# Side-chain substitutions in a nanobody directed at ribosomal protein uL18

The target was the bacterial large ribosomal subunit protein uL18: MSKSSDKKIRFERRRNRSRRQNRFHAERYRLVISRSLKNISAQIIDDLQGSTLVSASTLDKNLQNKLKKAASKINQSKLVGEALAAKAKVKDIEKVVFDRNGLPYHGRVKALADGARAGGLVF

The starting nanobody, numbered sequentially and not by an antibody scheme, was: EVQLVESGGGLVQAGGSLRLSCAASGSTSNIQRIGWYRQAPGKQRVVVASILFEDVELYSNSVKGRFTISRDNAKNTVYLQMNSLKPEDTAVYYCWLRDYNYRDYWGQGTQVTVSS

The two are predicted to dock like this:
Amino acid sequence: MSKSSDKKIRFERRRNRSRRQNRFHAERYRLVISRSLKNISAQIIDDLQGSTLVSASTLDKNLQNKLKKAASKINQSKLVGEALAAKAKVKDIEKVVFDRNGLPYHGRVKALADGARAGGLVF
Amino acid sequence: EVQLVESGGGLVQAGGSLRLSCAASGSTSNIQRIGWYRQAPGKQRVVVASILFEDVELYSNSVKGRFTISRDNAKNTVYLQMNSLKPEDTAVYYCWLRDYNYRDYWGQGTQVTVSS
């Protein structure tokens, strides 16, 4: 059994725990982060209806001109958070539950959260 | 590389209005957020209103419904229309710009005094 397989198993356990703790919040939608080596994204999900209300990503075509101006992945993650918050404002979404999706709360994950708060989301 | 020049401050009676202007020059293609902070005597500088990216308006709770931020891209100018002014709005108002590398730039400030 490889170290890569063990890492995947530990990540899936953390991700499953995060889902159970944050899913089905009665009064707030859920902000979920996904991260890869090169990209970060987030969605705001209505768990009661099973639908994604807004999303933002470093892969968004409409965000590329802004992302090119940022010098670091940390600043790009802040921009994704602010873009998510801007889309949420159009749909009158203010209060969310933050779901780090089993990821540690620092680096790009923290930066996205900081950007989302700076853009007006409350969590 | 960015210069901000505020104008429009002054003395006004409670219930009155003022319009602040801020002209931005220099590297203005890099504006991620532009807006206004204020600093009342003995207090910390706090955000009043901003425009995120091109068109997302954000307001502090204390000014919602009374203040309106707007931007004229052709003139590189941001405005703060302040209506229904209260003595609590008395402060130095600073134009503020944040670029896409999260560096902050500040104007010199313009005094707003609201008499009761």

Every structure and binding effect described here came from computation, not experiment.

## CDR loops around the target's Glu82

The first mutant changed the binder's Gln32 to Phe and Tyr102 to Phe. Both original residues touched the target's Leu79 and hydrogen-bonded to Glu82, and Tyr102 also reached Asn75 and Lys78. With these mutations applied, predicted binding rose, and the mutant became the working design. Phe32 lay against Leu79 and Glu82, while Phe102 kept the tyrosine's partners except Glu82. Added nonpolar contact may have outweighed the lost hydrogen bonds, although the two contributions could not be separated.

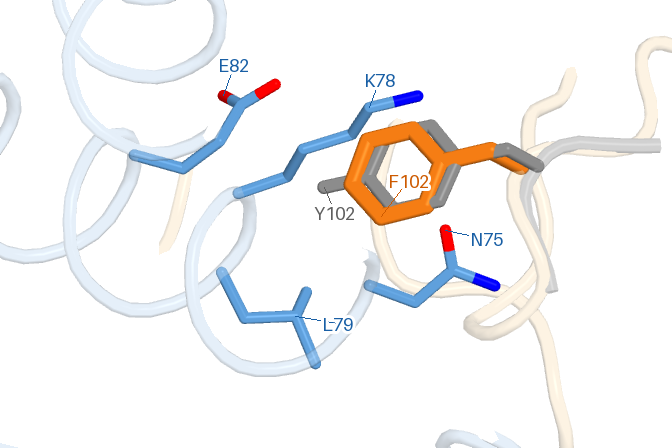
Tyr102 to Phe, with the old side chain in gray, the new one in orange, and target residues Asn75, Lys78, Leu79 and Glu82 in blue. In every panel, a dashed line is a polar contact in that particular model; the discussion ignores those that don't recur across predictions.

Next came Leu52 to Tyr and Leu58 to Trp, in CDR2. The former leucine contacted the target's Ala86 and Gly119, and the latter Gly120. Modelled affinity fell far below that of the working design. Tyr52 hydrogen-bonded to the Gly119 backbone and Trp58 met Lys89, but the binder's Phe53 lost Glu82 and its Val56 lost Lys89. The larger rings probably disturbed the loop's fit, and new salt bridges elsewhere did not compensate.

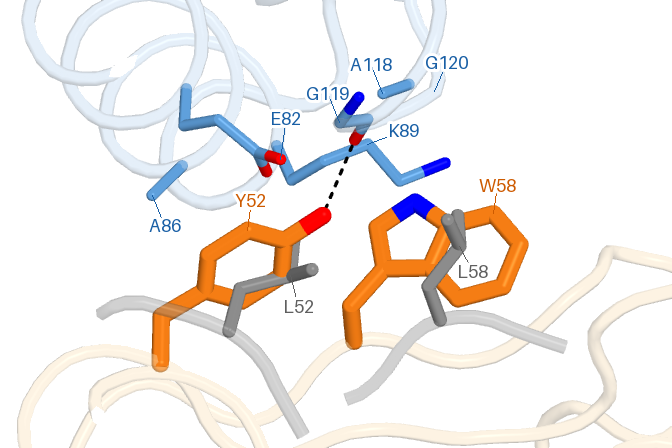
Leu52 to Tyr and Leu58 to Trp, near the target's Ala86, Lys89, Gly119 and Gly120.

The third mutant combined Arg33 to His with Phe102 to Tyr. Arg33 formed a salt bridge with the target's Glu82 and a hydrogen bond to the Ala118 backbone, while Phe102 rested on Asn75, Lys78 and Leu79. The pair was predicted to outperform the working design and was carried forward. His33 hydrogen-bonded to Glu82, and the restored tyrosine bonded to both Glu82 and the Leu79 backbone. These bonds plausibly offset the lost salt bridge, but neither mutation could be credited alone.

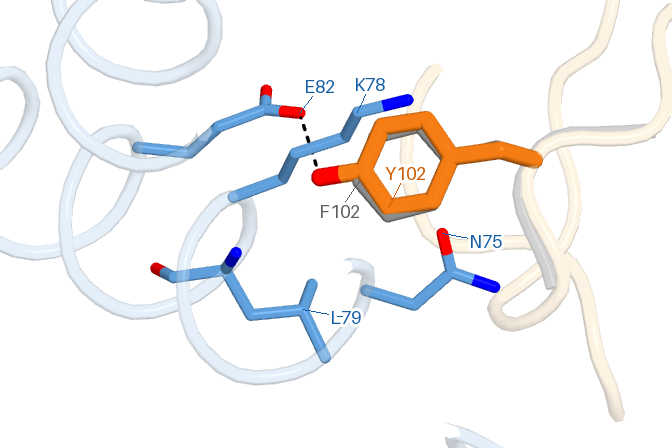
Phe102 to Tyr, beside the target's Asn75, Lys78, Leu79 and Glu82.

## CDR2 and neighbouring contacts

Leu58 to Trp was then tested alone, replacing a leucine that now touched the target's Lys89 and Gly119. Binding was predicted to drop sharply. Trp58 held no stable contact with the target, which suggested that the bulky indole could not settle where leucine had.

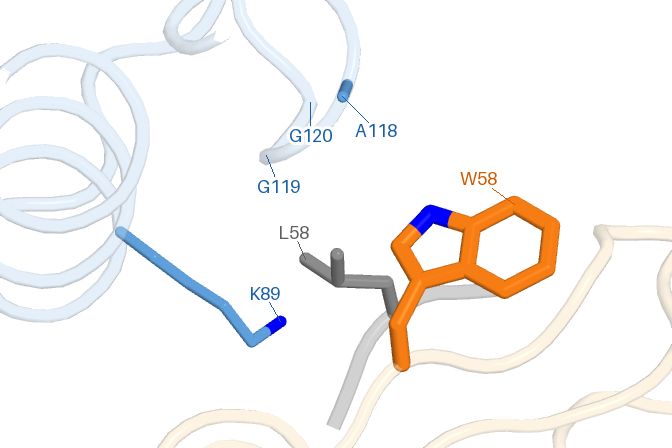
Leu58 to Trp, with target residues Lys89, Ala118, Gly119 and Gly120.

Leu52 to Tyr was likewise made singly, at a position now resting against the target's Glu82. Computed affinity was much lower than for the working design. The mutant could not be placed reliably on the target, so crowding by the larger ring remained only a possible explanation.

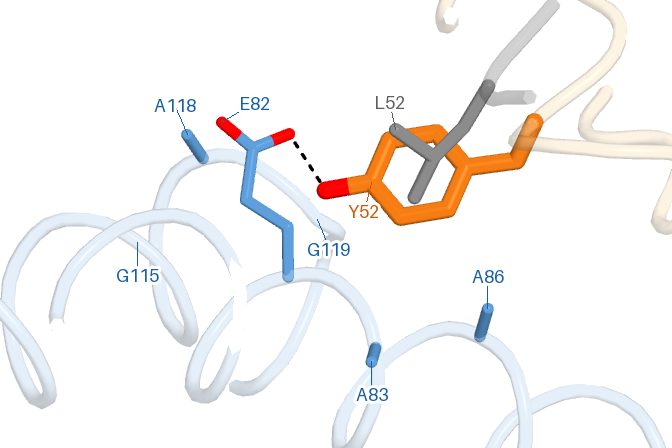
Leu52 to Tyr, near the target's Glu82, Ala86 and Gly119.

In CDR1, Phe32 to Leu replaced the ring lying against the target's Leu79 and Glu82. This mutant was predicted to underperform the working design. Leu32 only grazed both residues, and the CDR2 contacts shifted, with the binder's Leu52 leaving Glu82 and its Leu58 leaving Gly119. Leucine was apparently too small to cover the same surface.

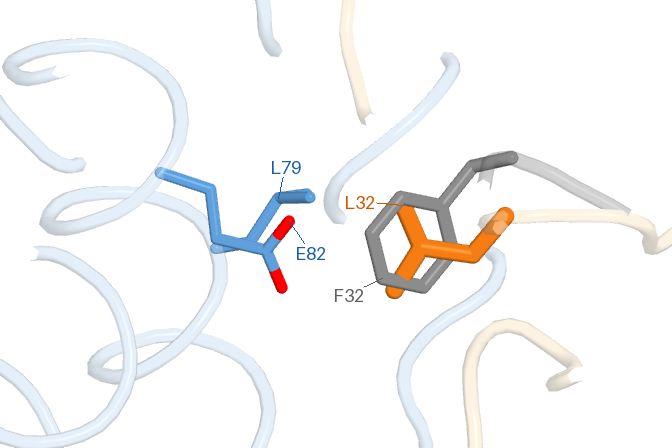
Phe32 to Leu, opposite the target's Leu79 and Glu82.

Glu57 to Ile, in CDR2, was paired with Tyr102 to Phe. Glu57 merely brushed the target's Lys89, whereas Tyr102 hydrogen-bonded to Glu82 and the Leu79 backbone. Together, the mutations lowered predicted binding steeply. Ile57 stayed just as peripheral, and Phe102 lost both bonds. The missing hydroxyl was a plausible cause, but Phe102 had also appeared in the improved first mutant, and removing a negative charge near Lys89 may have mattered too.

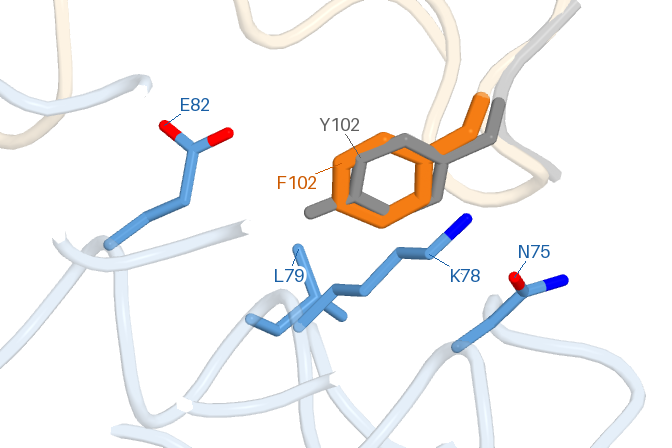
Tyr102 to Phe, among the target's Asn75, Lys78, Leu79 and Glu82.

Leu52 to Pro altered the binder's contact with the target's Glu82 in another way. Modelled affinity decreased greatly relative to the working design. Pro52 touched Gly119 instead of Glu82. Proline's short reach and constrained backbone probably reshaped this part of CDR2.

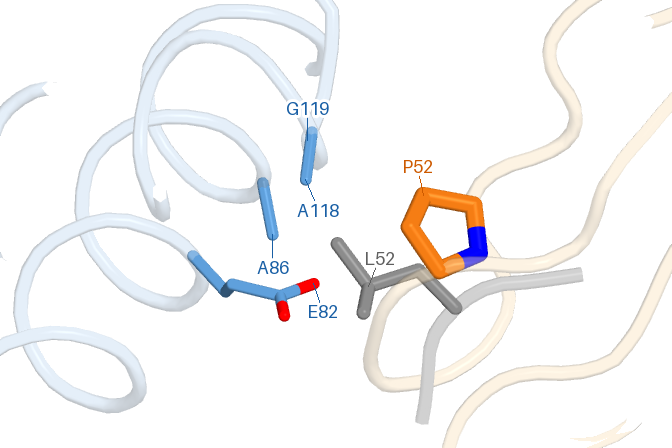
Leu52 to Pro, with target residues Glu82, Ala86, Ala118 and Gly119.

The combination of Leu52 to Tyr and Leu58 to Trp was repeated in the current working design, where Leu52 met the target's Glu82 and Leu58 met Lys89 and Gly119. It was predicted to underperform by a wide margin. No dependable binding arrangement emerged, and there was no sign that either enlargement rescued the other.

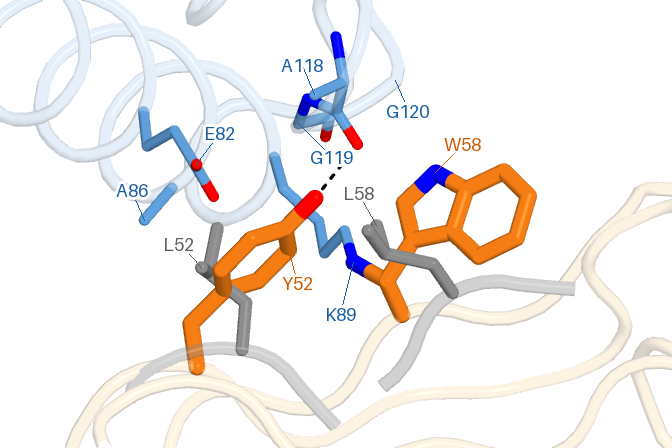
Leu52 to Tyr and Leu58 to Trp, near the target's Glu82, Ala86, Lys89 and Gly119.

Leu58 to Thr put a smaller, polar residue in place of the leucine spanning the target's Lys89 and Gly119. Predicted binding went down markedly. Thr58 lost Lys89 and scarcely reached Gly119. Taken with the tryptophan result, this suggested that the site needed a nonpolar side chain of intermediate size.

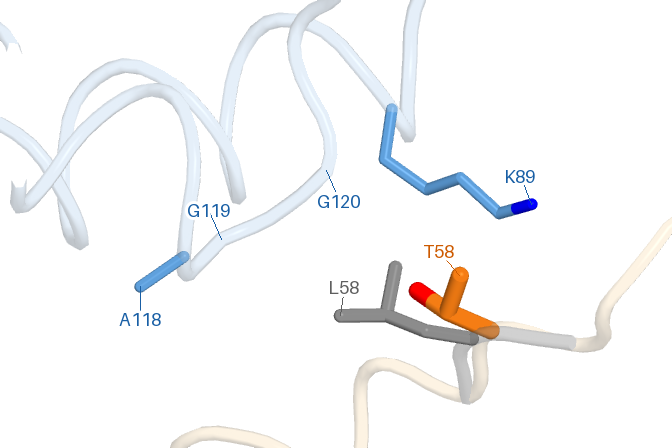
Leu58 to Thr, beside the target's Lys89, Ala118, Gly119 and Gly120.

## CDR3, CDR1 and the target's Lys69

Tyr102 to Gln replaced the ring that lay across the target's Asn75, Lys78, Leu79 and Glu82 and hydrogen-bonded to the last two. Computed affinity was far below that of the working design. Gln102 still bonded to Glu82 and touched Asn75 and Lys78, but it lost Leu79, as did the binder's Phe32. A hydrogen bond to Glu82 thus seemed insufficient without the ring's reach to Leu79.

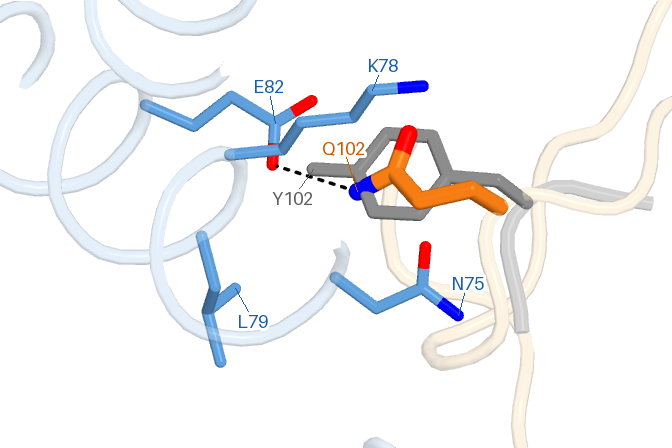
Tyr102 to Gln, with target residues Asn75, Lys78, Leu79 and Glu82.

The adjacent mutation, Asn101 to Tyr, replaced a residue that hydrogen-bonded to the backbone of the target's Ala71. The mutant was predicted to outperform the working design and succeeded it. Tyr101 gave up that bond and lay against Lys69, which also gained contact and a hydrogen bond from the binder's Asn30. Phe53 of the binder exchanged Lys66 for Leu79. An aromatic face suits the long hydrocarbon stem of lysine, and engaging Lys69 from two loops probably explained the gain.

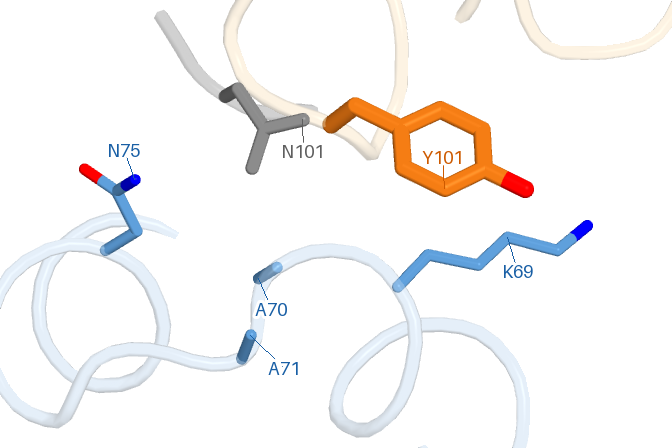
Asn101 to Tyr, near the target's Lys69, Ala70, Ala71 and Asn75.

Asn30 to Ser shortened the CDR1 residue that now touched and hydrogen-bonded to the target's Lys69. With this mutation, binding was expected to fall sharply. The modelled complex was too uncertain for contacts to be assigned, but serine may have been too short to keep the bond.

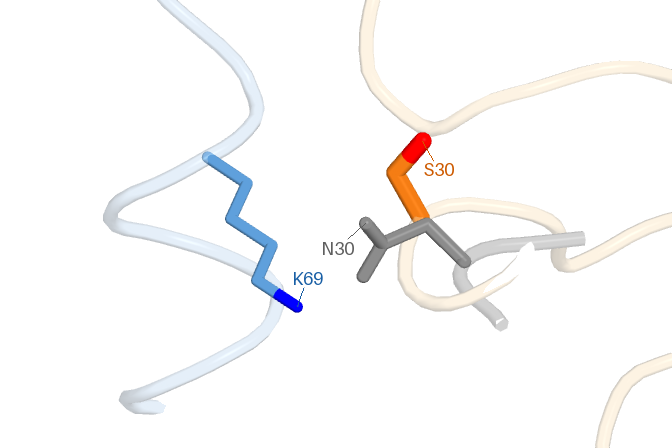
Asn30 to Ser, opposite the target's Lys69.

Asn30 to Ala was then combined with Tyr102 to Met. Asn30 held the target's Lys69, while Tyr102 touched Ala70 in addition to its earlier partners. Predicted affinity decreased greatly, and no reliable placement was found. Neither new side chain could reproduce the original hydrogen bonds, although the loss could not be divided between them.

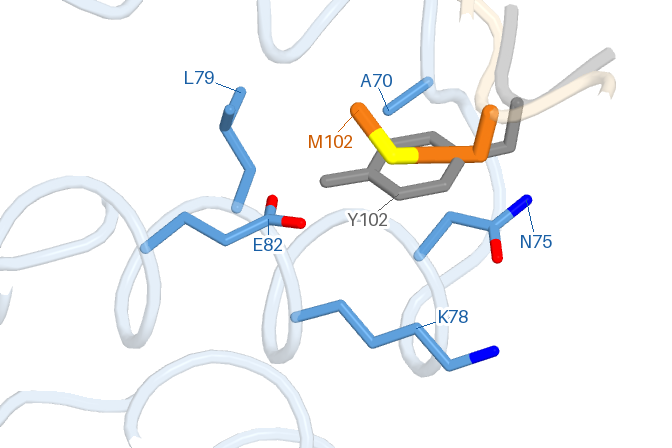
Tyr102 to Met, laid onto the working design's pose, with target residues Ala70, Asn75, Lys78, Leu79 and Glu82.

## Aromatic contacts around the target's Leu79

Leu52 to Met and Phe53 to Leu were introduced together. Leu52 contacted the target's Glu82, and Phe53 covered Leu79, Glu82, Ala83 and Ala86. The pair was predicted to fall far short of the working design, and its position on the target was unresolved. Leucine may have underfilled the surface above the two small alanines, but the more flexible methionine could also have been responsible.

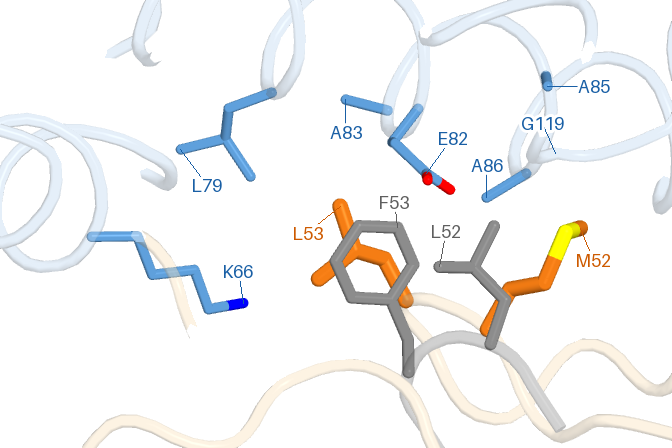
Phe53 to Leu and Leu52 to Met, near the target's Leu79, Glu82, Ala83 and Ala86.

Phe32 to Ile replaced a ring that by now rested on the target's Glu82 alone. Predicted binding dropped steeply, and the model gave no trustworthy complex. Together with the leucine result, this suggested that the position needed a broad, flat ring and not simply a hydrophobic group.

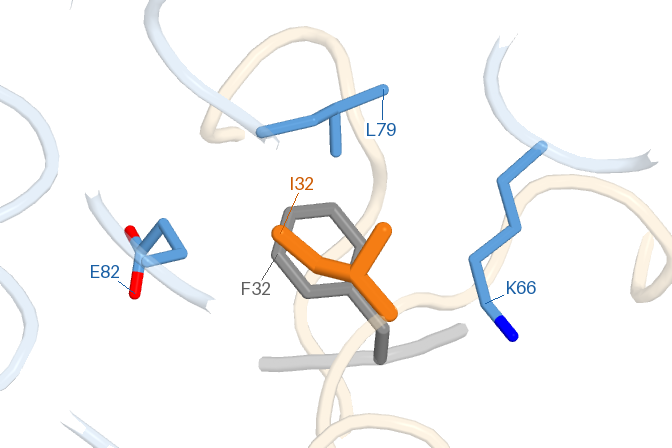
Phe32 to Ile, with target residues Lys66, Leu79 and Glu82.

Tyr100 to Arg was paired with Tyr102 to Lys. Tyr100 lay against the target's Lys66, Lys69 and Leu79 and shared a backbone hydrogen bond with Ala70, while Tyr102 retained its contacts from Ala70 to Glu82. Modelled affinity was far lower than for the working design, with no well-defined binding mode. The loss of two rings and the addition of positive charge near several target lysines were both plausible causes.

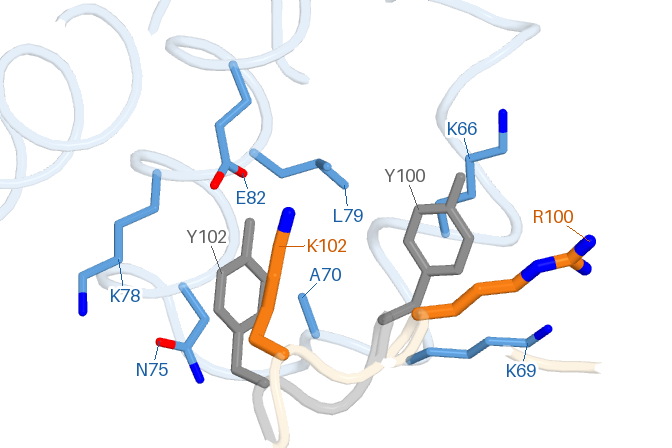
Tyr102 to Lys and Tyr100 to Arg, laid onto the working design's pose, near the target's Lys66, Lys69, Lys78, Leu79 and Glu82.

## The preferred interface

The best design was the Asn101 to Tyr mutant, which also carried Gln32 to Phe and Arg33 to His. Its interface was modelled with confidence, and its predicted binding far exceeded that of the starting nanobody.

Its sequence was: EVQLVESGGGLVQAGGSLRLSCAASGSTSNIFHIGWYRQAPGKQRVVVASILFEDVELYSNSVKGRFTISRDNAKNTVYLQMNSLKPEDTAVYYCWLRDYYYRDYWGQGTQVTVSS

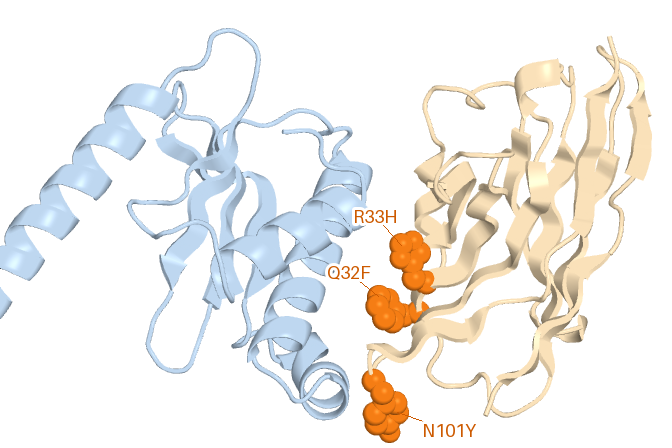
The final complex, with the target in pale blue, the binder in pale orange, and side chains that differ from the start as orange spheres.

The predictions favored aromatic coverage of the target's helical surface around Leu79 and Glu82, supplied by the binder's Phe32, Phe53, Tyr100 and Tyr102. Position 102 appeared best served by tyrosine, which combined a ring with hydrogen bonding. The target's Lys69 was best engaged by Tyr101 and the amide of Asn30. In CDR2, leucine was preferred at position 52, against Glu82, and at 58, against Gly119. The binder's Val56 contact with Ala86 and Lys89, and its framework salt bridge from Lys64 to the target's Glu94, were present but untested.

The predictions argued against bulky rings at binder positions 52 and 58, proline at 52, threonine at 58, branched aliphatic residues at 32, glutamine at 102 and a shorter side chain at 30. On the weaker evidence of paired mutations, they also favored keeping the rings at 53 and 100 and avoiding added positive charge in CDR3.